The target is secondary thiamine-phosphate synthase enzyme.

Target sequence: MVCLNYEIELSSSARTDIFDVTEEVQKVVLQSGLKKGLVTVHTPGSTAAVTTIEYESGALSDFTRVLENLAPVDGEYAHNARWGDGNGYSHVRAALLGPSLCVPVKDGGALLGAWQQIIVLDFDNRPRKRRVIIQVLGERG

Starting antibody Fv, each chain numbered sequentially: VH: QVQLVQSGAEVKKPGASVKVSCKASGYTFTKHDMHWVRQAPGQGLEWMGYIYPESGSTKYNEKFKGKATMTSDTSASTAYMELSSLRSDDTAVYYCARLEKPMGIALDYWGQGTTVTVSS VL: DIVMTQSPSTLSASVGDRVTITCKASQSTVDGPAWYQQKPGKAPKLLISDSSKLQSGVPSRFSGSGSGTEFTLTISSLQPDDFATYFCQQAQNRKSTFGQGTKLEIK

Computed backbone of the complex, before any changes:
């Protein structure tokens, strides 16, 4: 049984960015040599999230529209009134989606459909460097 | 009846460019990815990339980034693939091929192929 | 990228033989592979999608099977028309790769 951590870094803009990290995750899983197990993709922080989607402009547009409907950028948030940072929507969006995703692994591959991409969403209202932790857990043989 | 008809054979000198066309009929052109696959003489099939005509979105095999440019004209139901800075090892047959369904992986209809020959 | 390795590279067989072509992926995938037939001077023709789904108009003597990393194309009774090169294909994360091909020669 092995447990290994890998890390990648993303550079975000001053508004919501949606990164397709599928290729990076599959490379990590392949390099791990796992025969069976799990991969966890996690972004530390309260204003980012991890999920899956078909990574194409239509689906991304639909998703962004639903997020705006549920947690508008210019909505009234108690977080903003207390802390003055104007990113209450970022915290709510991140909490709704969650910061982590776990995918089964077999023979060096994360078991994703061809049209299923792992995405990291950065909801923060300013540019930053965003860490993504990729942890594999399983058996090599 | 789905049909993909490609432009005719091309003979080019090194350093030139070529633009291959693929005219689609018999289906909704904008709803299927169009893939490009090359086959060098005596060799196997090599995937080059695709374009999704509705959005113009592309994905390239890393080997062909900077070499190939895929575009489409939705009003003419035609996909294009342009090769730049041609070299002799770009000599091959180039196929367009349609993705079977929006979320599939198989290429169910293929063009007849366009032979591009690069010689001095 | 996923490497698809076909075996054998060349296969000689007689009309009526049962033949099997194997394709091995360098890692497991969720979506099943496609199989293509290509005759000299012609475009490839889709035979099988999603590991085992036979395309319309393809003779029932063709079948596909397999899971994980190992997949097979079987011709149950070889016909003269089956002389061709056969390719497998996968497309994890919408990046296609083809096997190197298997040339089937009729004795």
């Amino acid at each position: 049984m092995v447990c290994l951590n890998y890390e990648i870094e993303l550079s975000s803009s001053a508004r919501t960015d949606i990164f397709d990290v599928t290729e990076e995750v599959q490379k990590v899983v392949l390099q791990s040599g796992l025969k069976k197990g799990l991969v966890t993709v996690h972004t530390p922080g309260s204003t980012a999230a991890v999920t899956t989607i078909e990574y194409e402009s239509g689906a991304l547009s639909d998703f962004t529209r639903v997020l705006e409907n549920l947690a508008p950028v210019d909505g009234e948030y108690a977080h903003n009134a207390r802390w003055g940072d104007g990113n209450g929507y970022s915290h709510v969006r991140a909490a709704l989606l969650g910061p982590s995703l776990c995918v089964p692994v077999k023979d060096g591959g994360a078991l994703l459909g061809a049209w299923q991409q792992i995405i990291v969403l950065d909801f923060d209202n300013r540019p930053r460097k965003r860490r993504v932790i990729i942890q594999v857990l399983g058996e090599r043989g | 009846q789905v049909q993909l008809v490609q432009s005719g054979a091309e003979v080019k000198k090194p350093g030139a460019s070529v633009k291959v066309s693929c005219k689609a009929s018999g289906y909704t052109f904008t709803k299927h990815d169009m893939h490009w696959v090359r086959q060098a003489p005596g060799q196997g099939l090599e995937w080059m990339g695709y374009i999704y005509p509705e959005s113009g979105s592309t994905k390239y095999n890393e080997k062909f980034k900077g070499k190939a440019t895929m575009t489409s004209d939705t009003s003419a139901s035609t996909a294009y693939m342009e090769l730049s800075s041609l070299r002799s090892d770009d000599t091959a047959v180039y196929y367009c091929a349609r993705l079977e369904k929006p979320m599939g992986i198989a290429l169910d209809y293929w063009g007849q192929g366009t032979t591009v020959t690069v010689s001095s | 990228d996923i490497v698809m390795t076909q075996s054998p590279s060349t296969l000689s067989a007689s009309v009526g033989d049962r033949v099997t072509i194997t394709c091995k992926a360098s890692q497991s995938t969720v979506d099943g592979p496609a199989w293509y037939q290509q005759k000299p001077g012609k475009a490839p023709k889709l035979l099988i999608s999603d590991s085992s789904k036979l395309q319309s108009g393809v003779p029932s003597r063709f079948s596909g099977s397999g899971s994980g990393t190992e997949f097979t194309l079987t011709i149950s009774s070889l016909q003269p028309d089956d002389f061709a090169t056969y390719f497998c294909q996968q497309a994890q994360n919408r990046k296609s790769t083809f096997g190197q091909g298997t040339k089937l020669e009729i004795k």

All structures and binding changes here are computed predictions, not measurements.

Predicted affinity after light-chain Q27D: greatly reduced. In the starting design, this CDR-L1 glutamine lies against target L30, G108 and G109 and hydrogen bonds to the G108 backbone. The candidate has no reliable binding pose, perhaps because aspartate is shorter and cannot donate that bond.

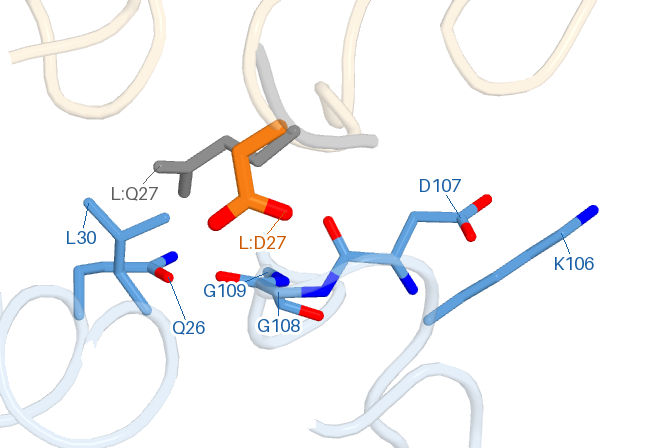
Light-chain Q27D overlaid on the earlier pose near target L30, G108 and G109, with the old side chain gray, the new one orange and target residues blue. Here and below, any dashes link polar atoms that lie close in one sampled model; the discussion ignores those that don't recur across predictions.

In silico, light-chain R94M should leave affinity about the same. In CDR-L3, arginine hydrogen bonds to the target Y55 backbone and contacts W115. Methionine loses that bond but keeps W115, adding contact with target Q117 and a backbone bond to A114, which may compensate. The current lead keeps arginine.

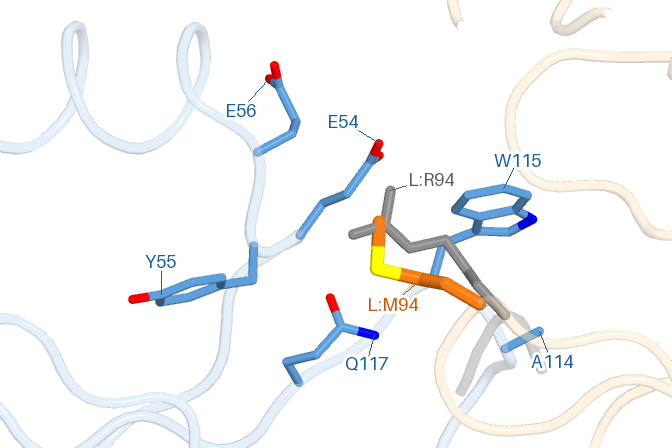
Light-chain R94M with target Y55, A114, W115 and Q117.

With heavy-chain G104M, modelled binding essentially stays put. This CDR-H3 position hydrogen bonds to target W115 through its backbone, and methionine does the same without adding a contact. Glycine stays.

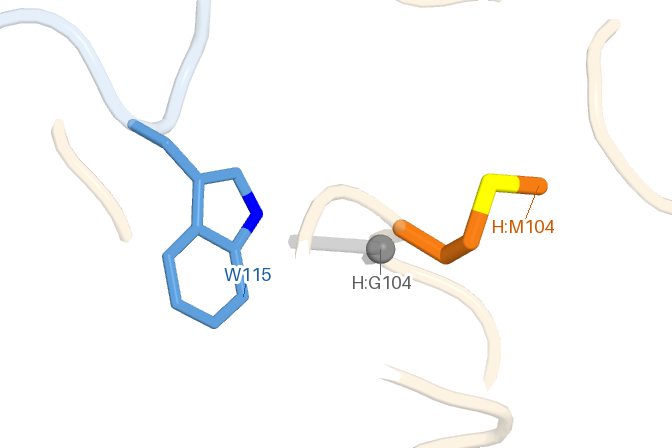
Heavy-chain G104M beside target W115.

With light-chain N93Y installed, the antibody is expected to be a far inferior binder. The CDR-L3 asparagine rests on target T22, in a helix, and hydrogen bonds to Q117, on a strand. The candidate cannot be placed with confidence, suggesting that the ring is too bulky here.

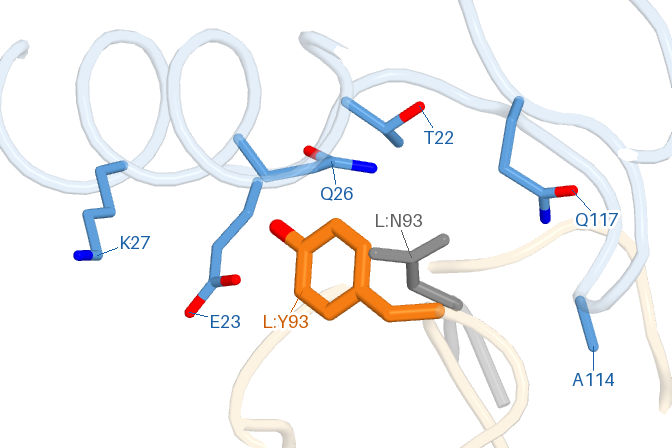
Light-chain N93Y near target T22, E23 and Q117.

Binding-wise, the light-chain D31F candidate is predicted to be severely impaired. The CDR-L1 aspartate touches target A114 and hydrogen bonds to its backbone. A phenyl ring cannot make that bond, and no dependable pose emerges.

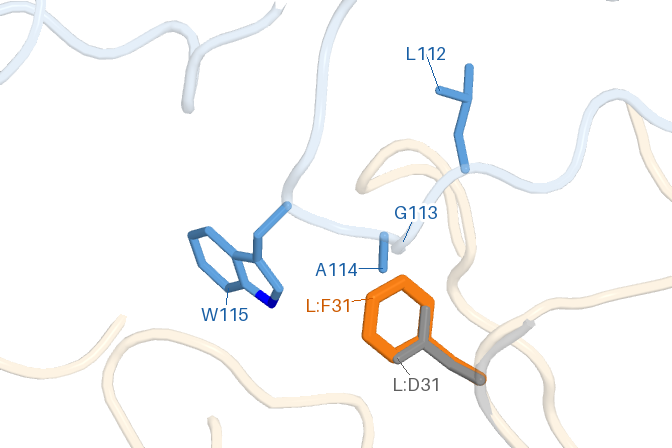
Light-chain D31F overlaid on the earlier pose near target G113, A114 and W115.

Computed affinity after light-chain D31G: sharply reduced. Glycine also removes the group that bonds to target A114, and the pose is again uncertain. Since large and tiny replacements both fail, the missing carboxylate is a likelier cause than crowding.

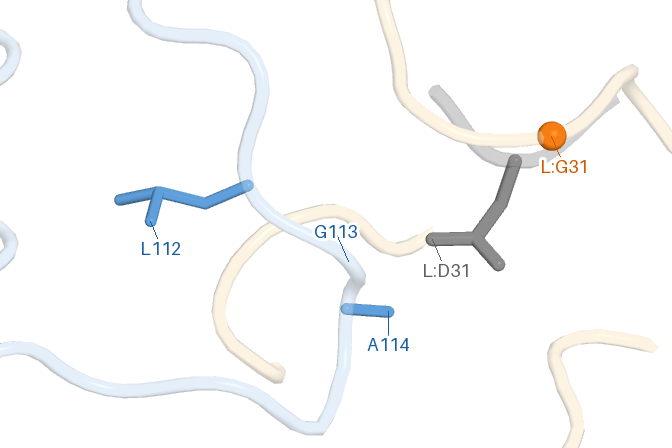
Light-chain D31G overlaid on the earlier pose near target L112, G113 and A114.

In silico, light-chain S28W should lower affinity substantially. The CDR-L1 serine sits against target K106 and bonds to D107 through both backbone and side chain. Tryptophan probably cannot fit so close an approach, and the candidate finds no convincing placement.

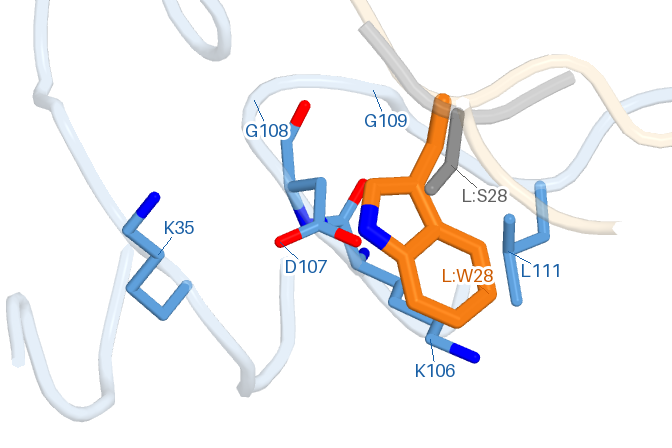
Light-chain S28W overlaid on the earlier pose near target K106 and D107.

With heavy-chain G104I, predicted binding goes down steeply. Glycine's backbone bond to target W115 gives way to an unreliable pose. Because methionine is tolerated, the likely problem is isoleucine's branching next to the backbone, more than its size.

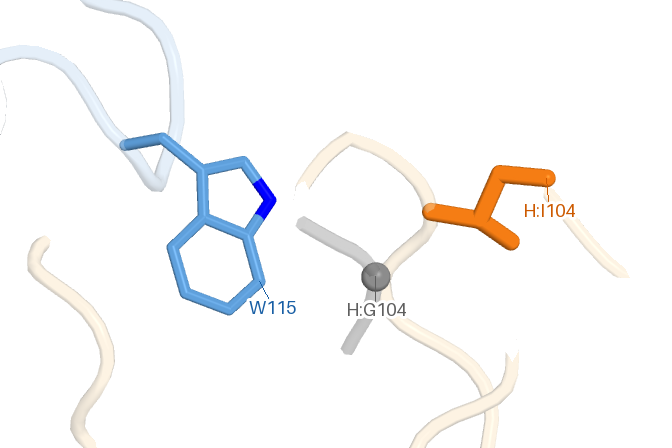
Heavy-chain G104I beside target W115.

With heavy-chain S57D installed, the antibody is modelled as a superior binder. The CDR-H2 serine has no consistent target contact, whereas aspartate hydrogen bonds to both the backbone and side chain of target S57. These bonds apparently outweigh repulsion from nearby target E56. This candidate becomes the current lead.

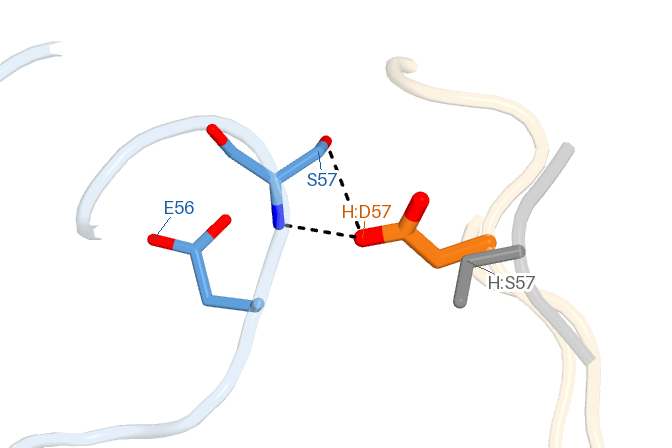
Heavy-chain S57D with target E56 and S57.

Binding-wise, adding heavy-chain D33K gives a large predicted improvement. The CDR-H1 aspartate only grazes target W115, while lysine lies against it and forms a salt bridge with E54. Reversing the charge plausibly suits this acidic loop. Heavy-chain Y52 and S55 also engage target E56, and light-chain T29 bonds to the target L112 backbone. Light-chain D31 loses its packing against target A114, and light-chain K95 its salt bridge to target E23. The mutation joins the current lead.

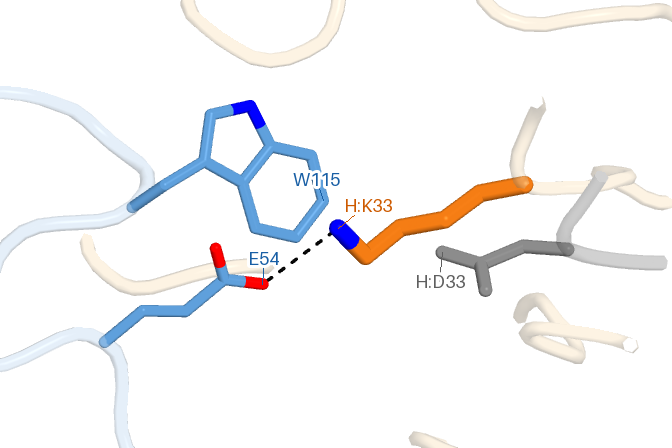
Heavy-chain D33K with target E54 and W115.

Expected affinity after heavy-chain Y50E: greatly reduced. Both residues contact target W115 from CDR-H2, but glutamate probably offers a poorer surface and brings negative charge toward the acidic loop. Heavy-chain Y52 leaves target E56, and light-chain R94 loses a salt bridge it now makes with target D20. Gains elsewhere, including the restored bridge from light-chain K95 to target E23, do not appear to compensate.

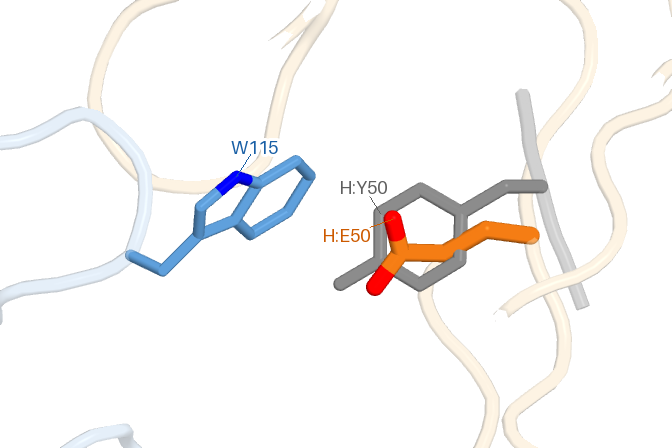
Heavy-chain Y50E beside target W115.

In silico, heavy-chain I105F should lower affinity. Either residue merely brushes target A114 from CDR-H3, so the local contacts do not explain the result. The effect may be indirect, since heavy-chain Y52 and S55 release target E56 and light-chain Q27 leaves target L30.

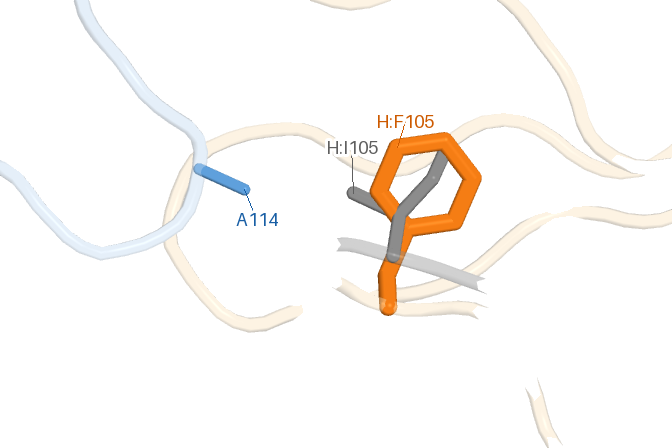
Heavy-chain I105F beside target A114.

With light-chain N93L, computed binding drops sharply. Leucine keeps contact with target T22 and adds E23, but cannot reproduce asparagine's hydrogen bond to Q117. Heavy-chain D57 also loses its bonds to target S57. Nonpolar contact seems a poor substitute for a small, well-placed amide.

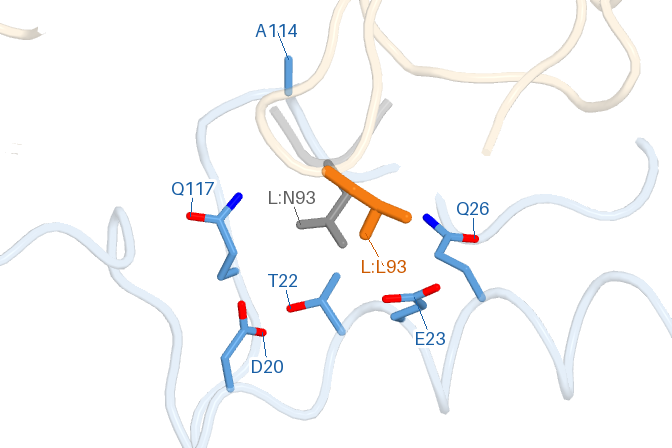
Light-chain N93L near target T22, E23 and Q117.

With light-chain R94L installed, the antibody is predicted to be a much poorer binder. Leucine retains the contacts with target A114, W115 and Q117, but gives up arginine's salt bridge to D20 and its bonding and packing with Y55. Light-chain Q27 and S28 lose contacts too. Methionine's tolerance comes from a background without the D20 bridge, so arginine may matter more now, or branched leucine may simply fit less well.

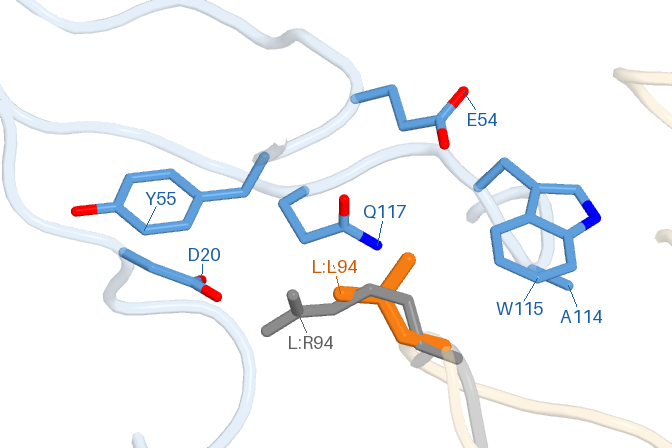
Light-chain R94L with target D20, Y55, A114, W115 and Q117.

Binding-wise, the light-chain S96F candidate is improved in the prediction. The CDR-L3 serine makes no lasting contact, while phenylalanine reaches target W115, plausibly enclosing more of its ring. Light-chain K95 regains its salt bridge to target E23, although light-chain Q27 and V30 lose touch with target L30 and L112, respectively. This candidate becomes the current lead.

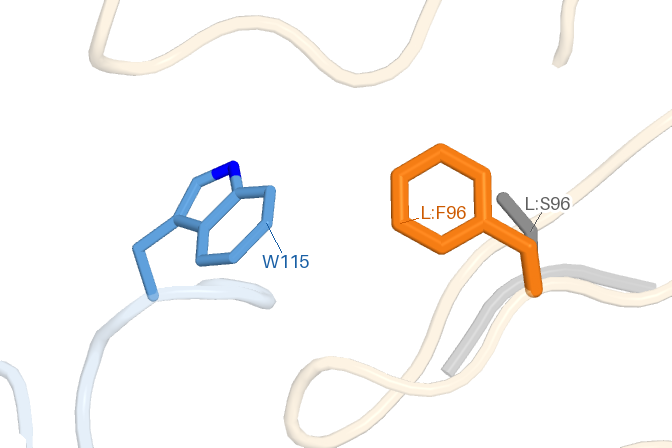
Light-chain S96F beside target W115.

Modelled affinity after light-chain N93Q: reduced. Like asparagine, glutamine contacts target T22 and hydrogen bonds to Q117, and light-chain Q27 even regains target L30. The contacts do not account for the decline, though the longer side chain may hold the same bond less comfortably. Asparagine stays.

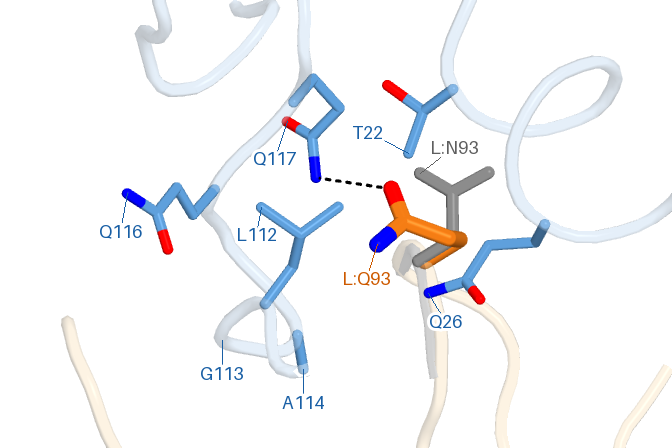
Light-chain N93Q near target T22 and Q117.

The best design overall carries heavy-chain D33K and S57D with light-chain S96F. Its interface is modelled with confidence, and its predicted binding is far better than that of the starting design.

Final sequence: VH: QVQLVQSGAEVKKPGASVKVSCKASGYTFTKHKMHWVRQAPGQGLEWMGYIYPESGDTKYNEKFKGKATMTSDTSASTAYMELSSLRSDDTAVYYCARLEKPMGIALDYWGQGTTVTVSS VL: DIVMTQSPSTLSASVGDRVTITCKASQSTVDGPAWYQQKPGKAPKLLISDSSKLQSGVPSRFSGSGSGTEFTLTISSLQPDDFATYFCQQAQNRKFTFGQGTKLEIK

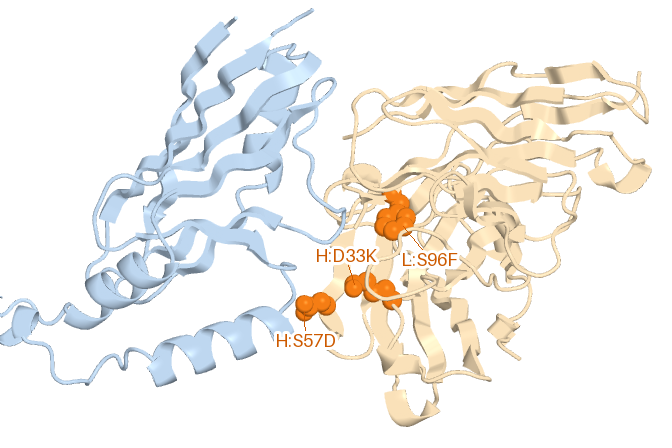
The whole final complex, with the target pale blue, the binder pale orange, and heavy-chain K33 and D57 and light-chain F96 as orange spheres.

The predictions favor a binder that surrounds target W115 with aromatic and aliphatic surface, supplied by heavy-chain K33, Y50 and L99 and light-chain R94 and F96, plus a backbone bond from heavy-chain G104. They favor positive side chains at heavy-chain 33 and light-chain 94 and 95, facing target E54, D20 and E23, respectively. Aspartate suits heavy-chain 57, where it bonds to target S57, while heavy-chain Y52 and S55 engage target E56.

On the light chain, they also favor closely sized polar residues: Q27, S28 and D31 along the target's D107 to A114 stretch, and N93 against target T22 and Q117. They disfavor bulky rings at light-chain 28, 31 and 93 or heavy-chain 105, acids at light-chain 27 or heavy-chain 50, and glycine at light-chain 31. Isoleucine at heavy-chain 104 and leucine at light-chain 93 or 94 are also best avoided, and at light-chain 93 even one extra methylene carries a predicted cost.